The target was the N-lysine methyltransferase KMT5A.

Target sequence: MAPRRKQLDIAKDFVRNMEDRVGWFTVQETELKGRGVFASVDINAGDFLLEYGGELISGLEGERRELSIPSVFRFFFQHKEKTLCVDATKEVGANEKGVKLGRLVNHGSLNECNAKMKVVDVEGYKVALCLFAIKQIKKGEEILYDYGIKNLPWEVIILSY

Starting minibinder: MAERIFEELKESFRRRMKAFGFSDEKIEEFVKILRALVESIDEAWRVSKENPEIYEEYKDMTEEQIITTAKVQYYALVKILVKRNQ

This is the structural model for those sequences.
């Protein structure tokens, strides 16, 4: 049994504190995807990893911003039948308090993914996007999740191009 | 249905990829991928109606919800393609 504090409760604490986990991750350049986030310690299946931090806005506002200035750091998602967006385009500065790493996590194919994005409703604060491990992640491995296209046949088509 | 969704998204997609600095030739390769994405979503929805156990996520979706799903996945596709080809 893995009897430890519920990872959802841990995630909510990090979201409320507006901080990343200390000592769990490093940022490295990858060959094909720019920067990526890599484990600095062994991580257990189910562990909370990172928040995708940024400005929570409506899907309509996210779309408006995307038409004005495109960005790879806007994450659109559905929650309670509404489309929302976390806009992480503005990088949190090195000397600023804030969530810095989640926006840097790269997409993986079905066989590559070791994490899953979940919507976490932090009561009395905000709706947040949080990554959780779906299997053991060993030190040195890149954190990868499906940006929202998992379980569709077209994923194989994309990999073949 | 897939053709309508694809046509709605295609020009916005081209404009976005151009803004990221891709050539017209590369963009047309990406447009083929966008079409495949939209067609796959439409197919999954149709299959879920006849086989509710397959693609359970889709089985109770309305047409409007499928269109919304396609738009969310379209934004994900853009990020994936840009990050892989930068």

All structures and binding outcomes described here were computed rather than measured.

## Step 1: L37W/Q73M

In the starting binder, Leu37 on helix 2 rested against target Trp154, and Gln73 on helix 3 against target Ile149. L37W/Q73M was predicted to make little difference and was not kept. Trp37 lay against target Ile149, Asn151 and Pro153 and hydrogen-bonded to the Lys150 backbone, while Met73 touched target Ile149 and Lys150. These gains may only have offset the lost Trp154 contact.

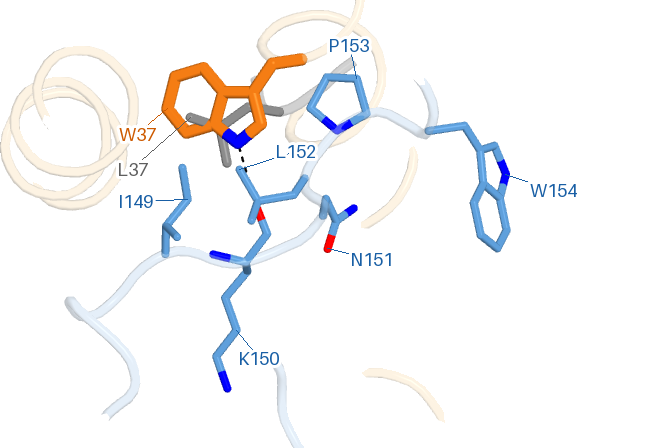
L37W beside target Ile149, Asn151, Pro153 and Trp154, with the old side chain gray, the new one orange and target residues blue. Only one of the repeated predictions is pictured each time, with dashes for its possible hydrogen bonds; some don't hold up in repeat predictions, and the text doesn't count them.

## Step 2: R15Y/K79A

Binder Arg15 on helix 1 grazed target Leu67, and Lys79 on helix 3 lay against target Val72 and Tyr147. R15Y/K79A ranked higher and became the best design so far. Tyr15 packed against Leu67, Ala79 kept both of the lysine's partners, and binder Lys83 switched its hydrogen bond from target Asn106 to Tyr147. Better hydrophobic packing or removal of a charge from nonpolar surroundings could explain the gain.

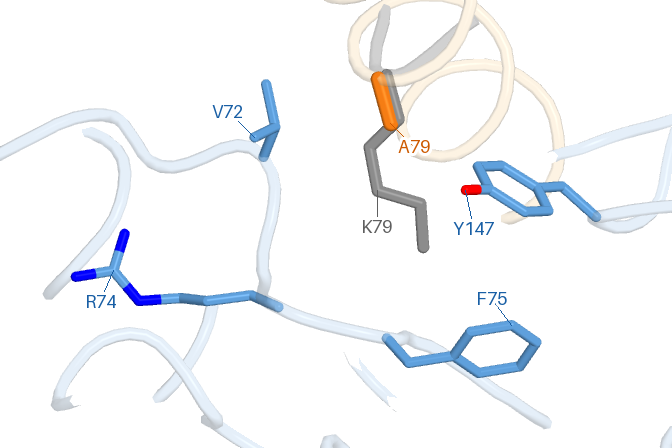
K79A beside target Val72 and Tyr147.

## Step 3: I41M/Q73E/A79K/R84L

Binder Ile41 had no stable partner, Gln73 skimmed target Gly148 and Ile149, Ala79 touched target Val72 and Tyr147, and Arg84 sat against the like-charged target Lys33. I41M/Q73E/A79K/R84L was expected to hurt and was dropped. Met41 and Glu73 both reached target Asn151, but Leu84 found no partner, and binder Lys83 lost its hold on target Val72 and Tyr147. The restored Lys79, touching those same residues, may have displaced it.

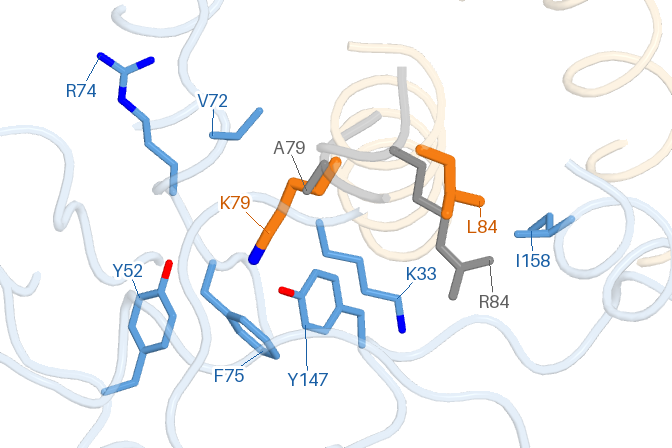
R84L and A79K with target Lys33, Val72 and Tyr147.

## Step 4: Y55L/Y75R

Tyr55, in a binder loop, brushed target Asn151, while Tyr75 on helix 3 leaned on target Phe76. Y55L/Y75R ranked lower and was set aside. Leu55 had no lasting contact, whereas Arg75 kept Phe76 and formed a salt bridge with target Glu63. An exposed ion pair competes with water and may have been a poor trade for aromatic packing.

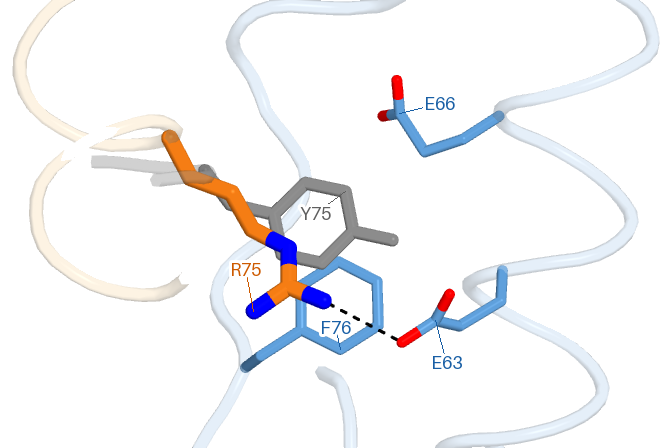
Y75R with target Glu63, Glu66 and Phe76.

## Step 5: F20H/Y58L/V72R/N85Q

Binder Phe20 on helix 1 covered target Pro70, Ser71 and Val72. The binder's own Val72 lightly touched the target's strands, and its Tyr58 and Asn85 had no regular partners. F20H/Y58L/V72R/N85Q was predicted to bind far worse and was discarded. The binder could no longer be placed reliably. A more polar ring at position 20 or a bulky charge at 72 was a plausible cause.

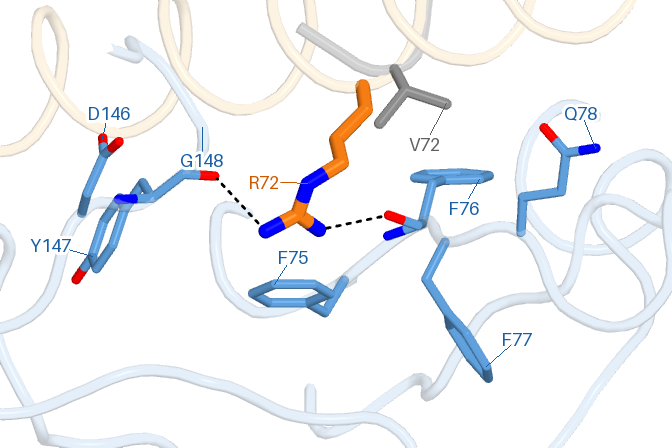
V72R near target Phe76, Phe77 and Gln78.

## Step 6: V72Y

Binder Val72, on helix 3, made glancing contact with target Phe76, Phe77, Gln78 and Thr83. V72Y was predicted to be harmful, so valine stayed. Tyr72 packed against all these residues and hydrogen-bonded to Gln78 and Thr83, but binder Thr68 lost target Gln78 and binder Lys83 lost target Val72. The larger side chain probably gained its contacts at the expense of the helix's fit.

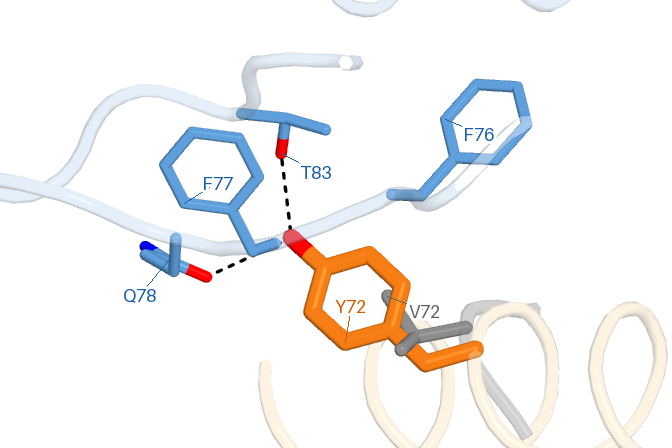
V72Y against target Phe76, Phe77, Gln78 and Thr83.

## Step 7: N85Y

Asn85, near the end of binder helix 3, had no consistent target contact. N85Y ranked level with the best design so far and was not adopted. Tyr85 touched target Ile158 and hydrogen-bonded to its backbone. Why this brought no gain was unclear from the contacts.

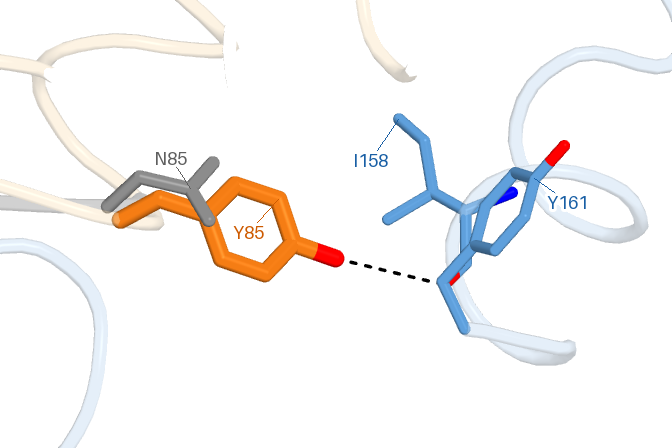
N85Y near target Ile158 and Tyr161.

## Step 8: I33L/V82M

Binder Ile33 on helix 2 contacted target Tyr161, and Val82 on helix 3 contacted target Val72. With I33L/V82M the design ranked far lower, and both mutations were rejected. No dependable binding arrangement emerged to explain the drop. Both swaps preserved hydrophobicity, so the shape of a β-branched side chain may have mattered at either site.

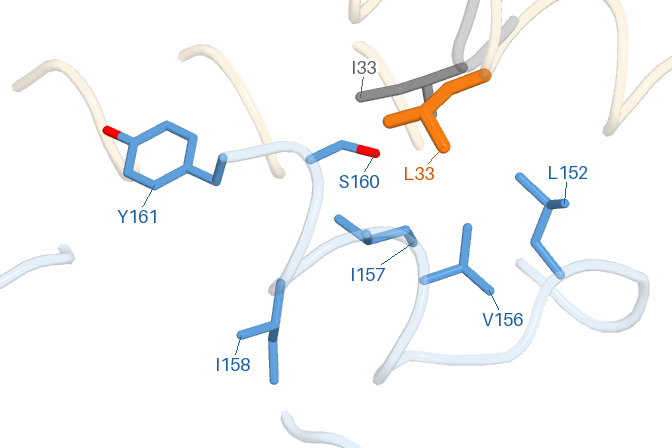
I33L near target Val156, Ile158 and Tyr161.

## Step 9: L37F

In the best design so far, binder Leu37 sat against target Ile149. L37F was expected to help and was carried forward. Phe37 settled onto target Leu152 and Trp154, although binder Thr68 lost target Gln78. The gain belonged to this one mutation, probably because a flat, nonpolar ring covered the hydrophobic patch better than leucine.

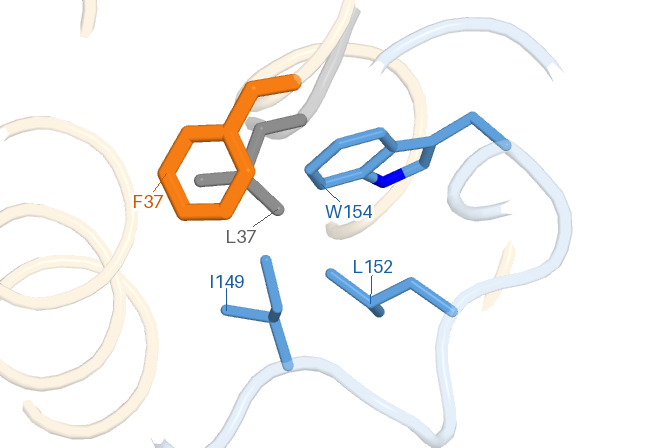
L37F with target Ile149, Leu152 and Trp154.

## Step 10: R16H/R84E

Binder Arg16 formed a salt bridge with target Glu66 and touched Pro70. Binder Arg84 lay against target Lys33 and hydrogen-bonded to the Leu159 backbone. R16H/R84E was predicted to bind worse and was not kept. His16 hydrogen-bonded to Glu66, Glu84 touched Lys33 without a salt bridge, and binder Phe37 slid from target Leu152 to Ile149. The lost interactions may have outweighed any relief of charge repulsion.

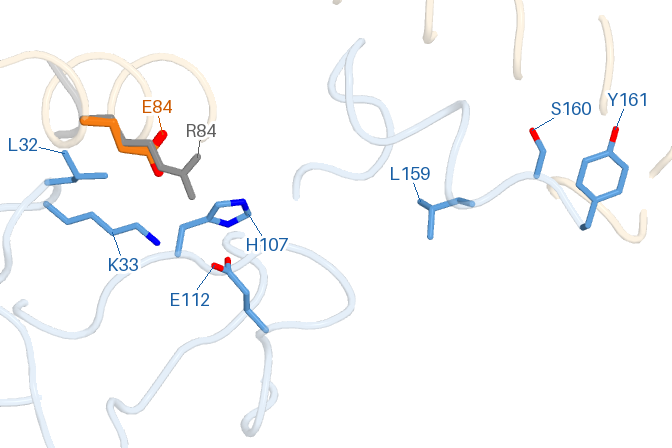
R84E near target Lys33 and Leu159.

## Step 11: A19S

Ala19 on binder helix 1 rested on target Pro70. A19S was predicted to be harmless but no better, and alanine remained. Ser19 made the same contact, suggesting that either small side chain fitted.

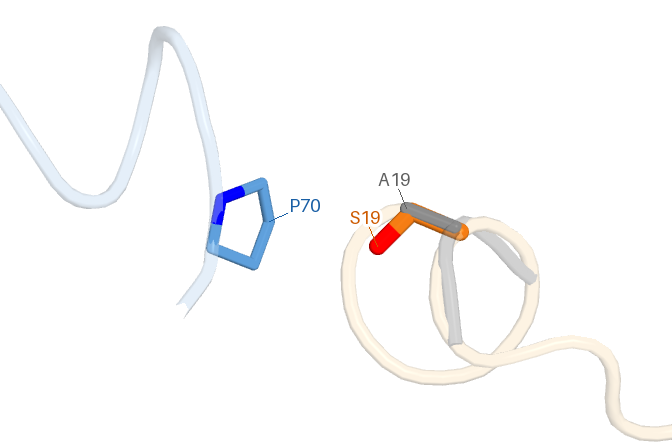
A19S beside target Pro70.

## Step 12: R16L/L81I

Binder Arg16 still paired with target Glu66 and touched Pro70, while binder Leu81 had no stable partner. R16L/L81I left the ranking essentially unchanged and was not retained. Leu16 packed against Glu66 and Pro70, and Ile81 remained unengaged. The salt bridge therefore appeared dispensable, which cast some suspicion on R84E in step 10.

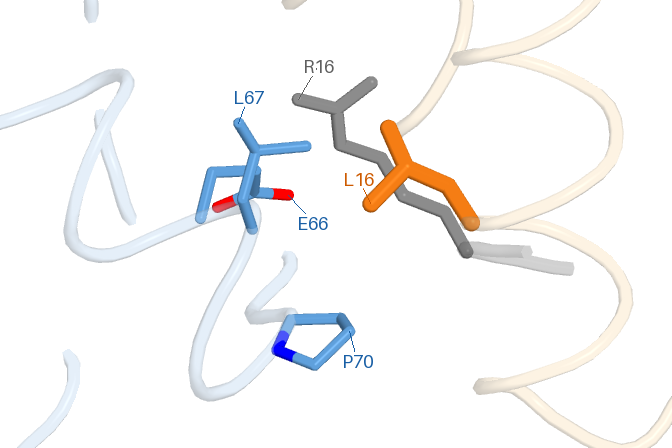
R16L with target Glu66, Leu67 and Pro70.

## Step 13: R16M/S40W/A79W/K83N

Besides binder Arg16, with its bridge to target Glu66, this step changed Ser40, which touched target Trp154, and Ala79, which touched target Tyr147. It also replaced Lys83, which hydrogen-bonded to Tyr147 and lay on target Val72. R16M/S40W/A79W/K83N was predicted to be very harmful and was discarded. The modelled complex was too uncertain to read contacts from. Tryptophans at small interface positions may have caused crowding, and Asn83 was perhaps too short to replace lysine.

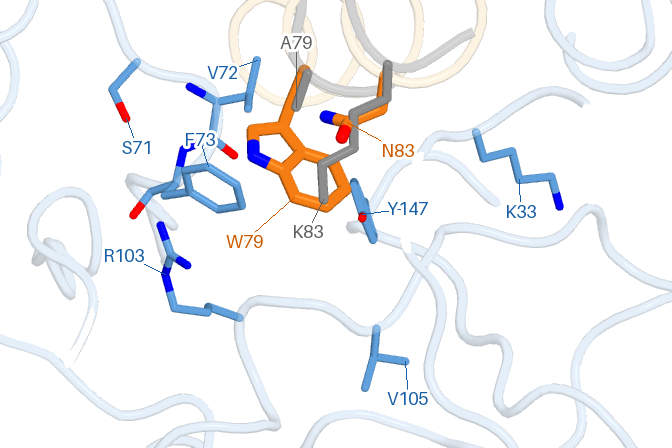
K83N and A79W laid onto the earlier design's pose, near target Val72, Phe73 and Tyr147.

## Step 14: I41L

Ile41 on binder helix 2 packed against target Leu152. I41L was expected neither to help nor to hurt and was left out. Leu41 only grazed Leu152, so close packing here probably contributed little.

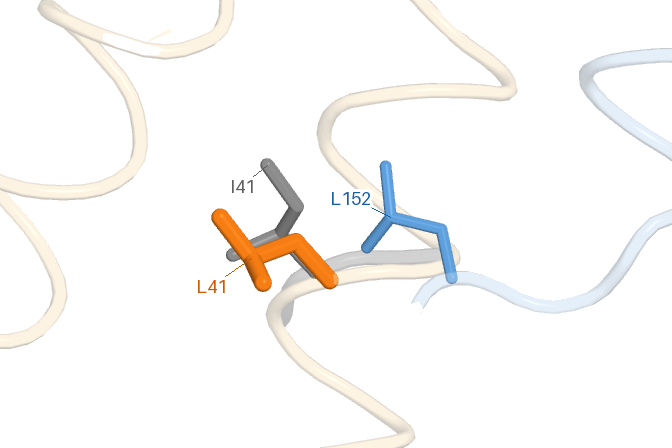
I41L beside target Leu152.

## Step 15: F37M/E57Q

Binder Phe37 covered target Leu152 and Trp154, whereas Glu57, in a binder loop, made no lasting contact. F37M/E57Q ranked lower and was dropped. Met37 scarcely reached either residue, Gln57 found no partner, and binder Val72 lost target Phe76 and Gln78. Loss of the ring was the likelier cause, in keeping with step 9.

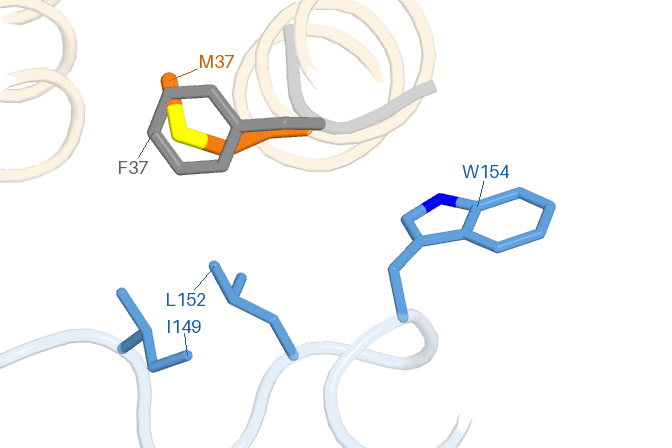
F37M with target Ile149, Leu152 and Trp154.

## Step 16: S12N/R16A/Q73K/N85Y

On binder helix 1, Ser12 skimmed target Leu67 and Arg16 engaged target Glu66 and Pro70. On helix 3, Gln73 lay on target Gly148 and Asn85 brushed target Tyr161. S12N/R16A/Q73K/N85Y was predicted to bind better and became the best design so far.

The binder shifted on the target. Asn12 still skimmed Leu67, Ala16 kept only Pro70, Lys73 hydrogen-bonded to the Gly148 backbone, and Tyr85 packed against target Trp154. Binder Ile33 gained target Pro153, Thr69 hydrogen-bonded to target Gln78, Phe37 traded target Leu152 for Ile149, and Arg84 left target Lys33. Since N85Y alone had been neutral in an earlier design, the benefit may have come from the new seating as a whole.

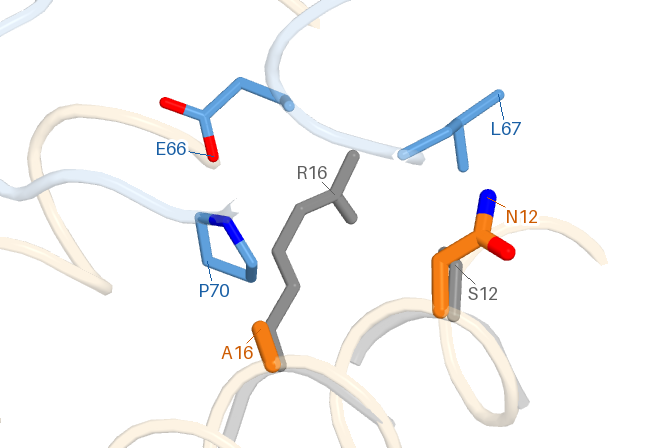
R16A and S12N with target Glu66, Leu67 and Pro70.

## Step 17: Y15F/I80L/R84A/Y85F

Binder Tyr15 hydrogen-bonded to the backbone of target Leu67 and Ser68 and touched Pro70. Binder Ile80 nestled among target His107, Tyr147, Ile149, Leu152 and Trp154, and binder Arg84 and Tyr85 also touched Trp154. Y15F/I80L/R84A/Y85F was expected to hurt and was not kept. Phe15 touched Leu67 and Pro70 without hydrogen bonds, Leu80 retained only His107 and Ile149, Ala84 lost contact, and Phe85 moved to target Tyr161. The missing hydrogen bonds and thinner packing around Trp154 could both have contributed.

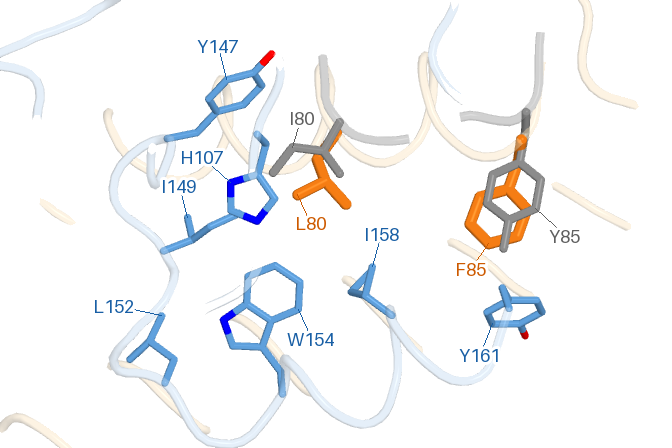
I80L and Y85F with target His107, Ile149, Trp154 and Tyr161.

## What the predictions favored

The best design overall came from step 16. It carried S12N/R15Y/R16A/L37F/Q73K/K79A/N85Y, had a confidently modelled interface, and was predicted to bind far better than the starting binder.

Final design: MAERIFEELKENFRYAMKAFGFSDEKIEEFVKILRAFVESIDEAWRVSKENPEIYEEYKDMTEEQIITTAKVKYYALVAILVKRYQ

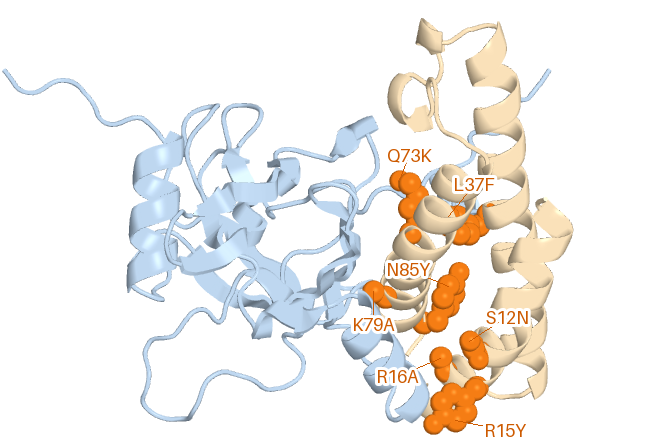
The final complex, with the target pale blue, the binder pale orange and side chains that differ from the start as orange spheres.

The predictions favored nonpolar coverage of the target from Tyr147 to Trp154. Binder Ile80 sat at its center, supported by Ala76, Leu77, Leu81, Arg84, Tyr85 and, from helix 2, Ile33 and Phe37. Only the phenyl ring at 37 was shown to improve the ranking by itself.

The target stretch from Leu67 to Val72 was met by binder Tyr15 with its hydrogen-bonding hydroxyl, aromatic Phe20, branched Val82 and small residues at 16, 19 and 79. Target Phe76 appeared to suit a compact valine at binder position 72 and an aromatic ring at 75. Binder Thr69, Lys73 and Lys83 supplied hydrogen bonds to target Gln78, Gly148 and Tyr147, respectively.

The predictions disfavored bulk at binder position 72. Combined mutations also argued, less directly, against enlarging Ala79, removing Arg84, or replacing Ile33 and Val82 together. Salt bridges to target Glu63 or Glu66 offered no evident advantage, and extra contacts were worth little in the predictions unless the rest of the binder stayed well seated.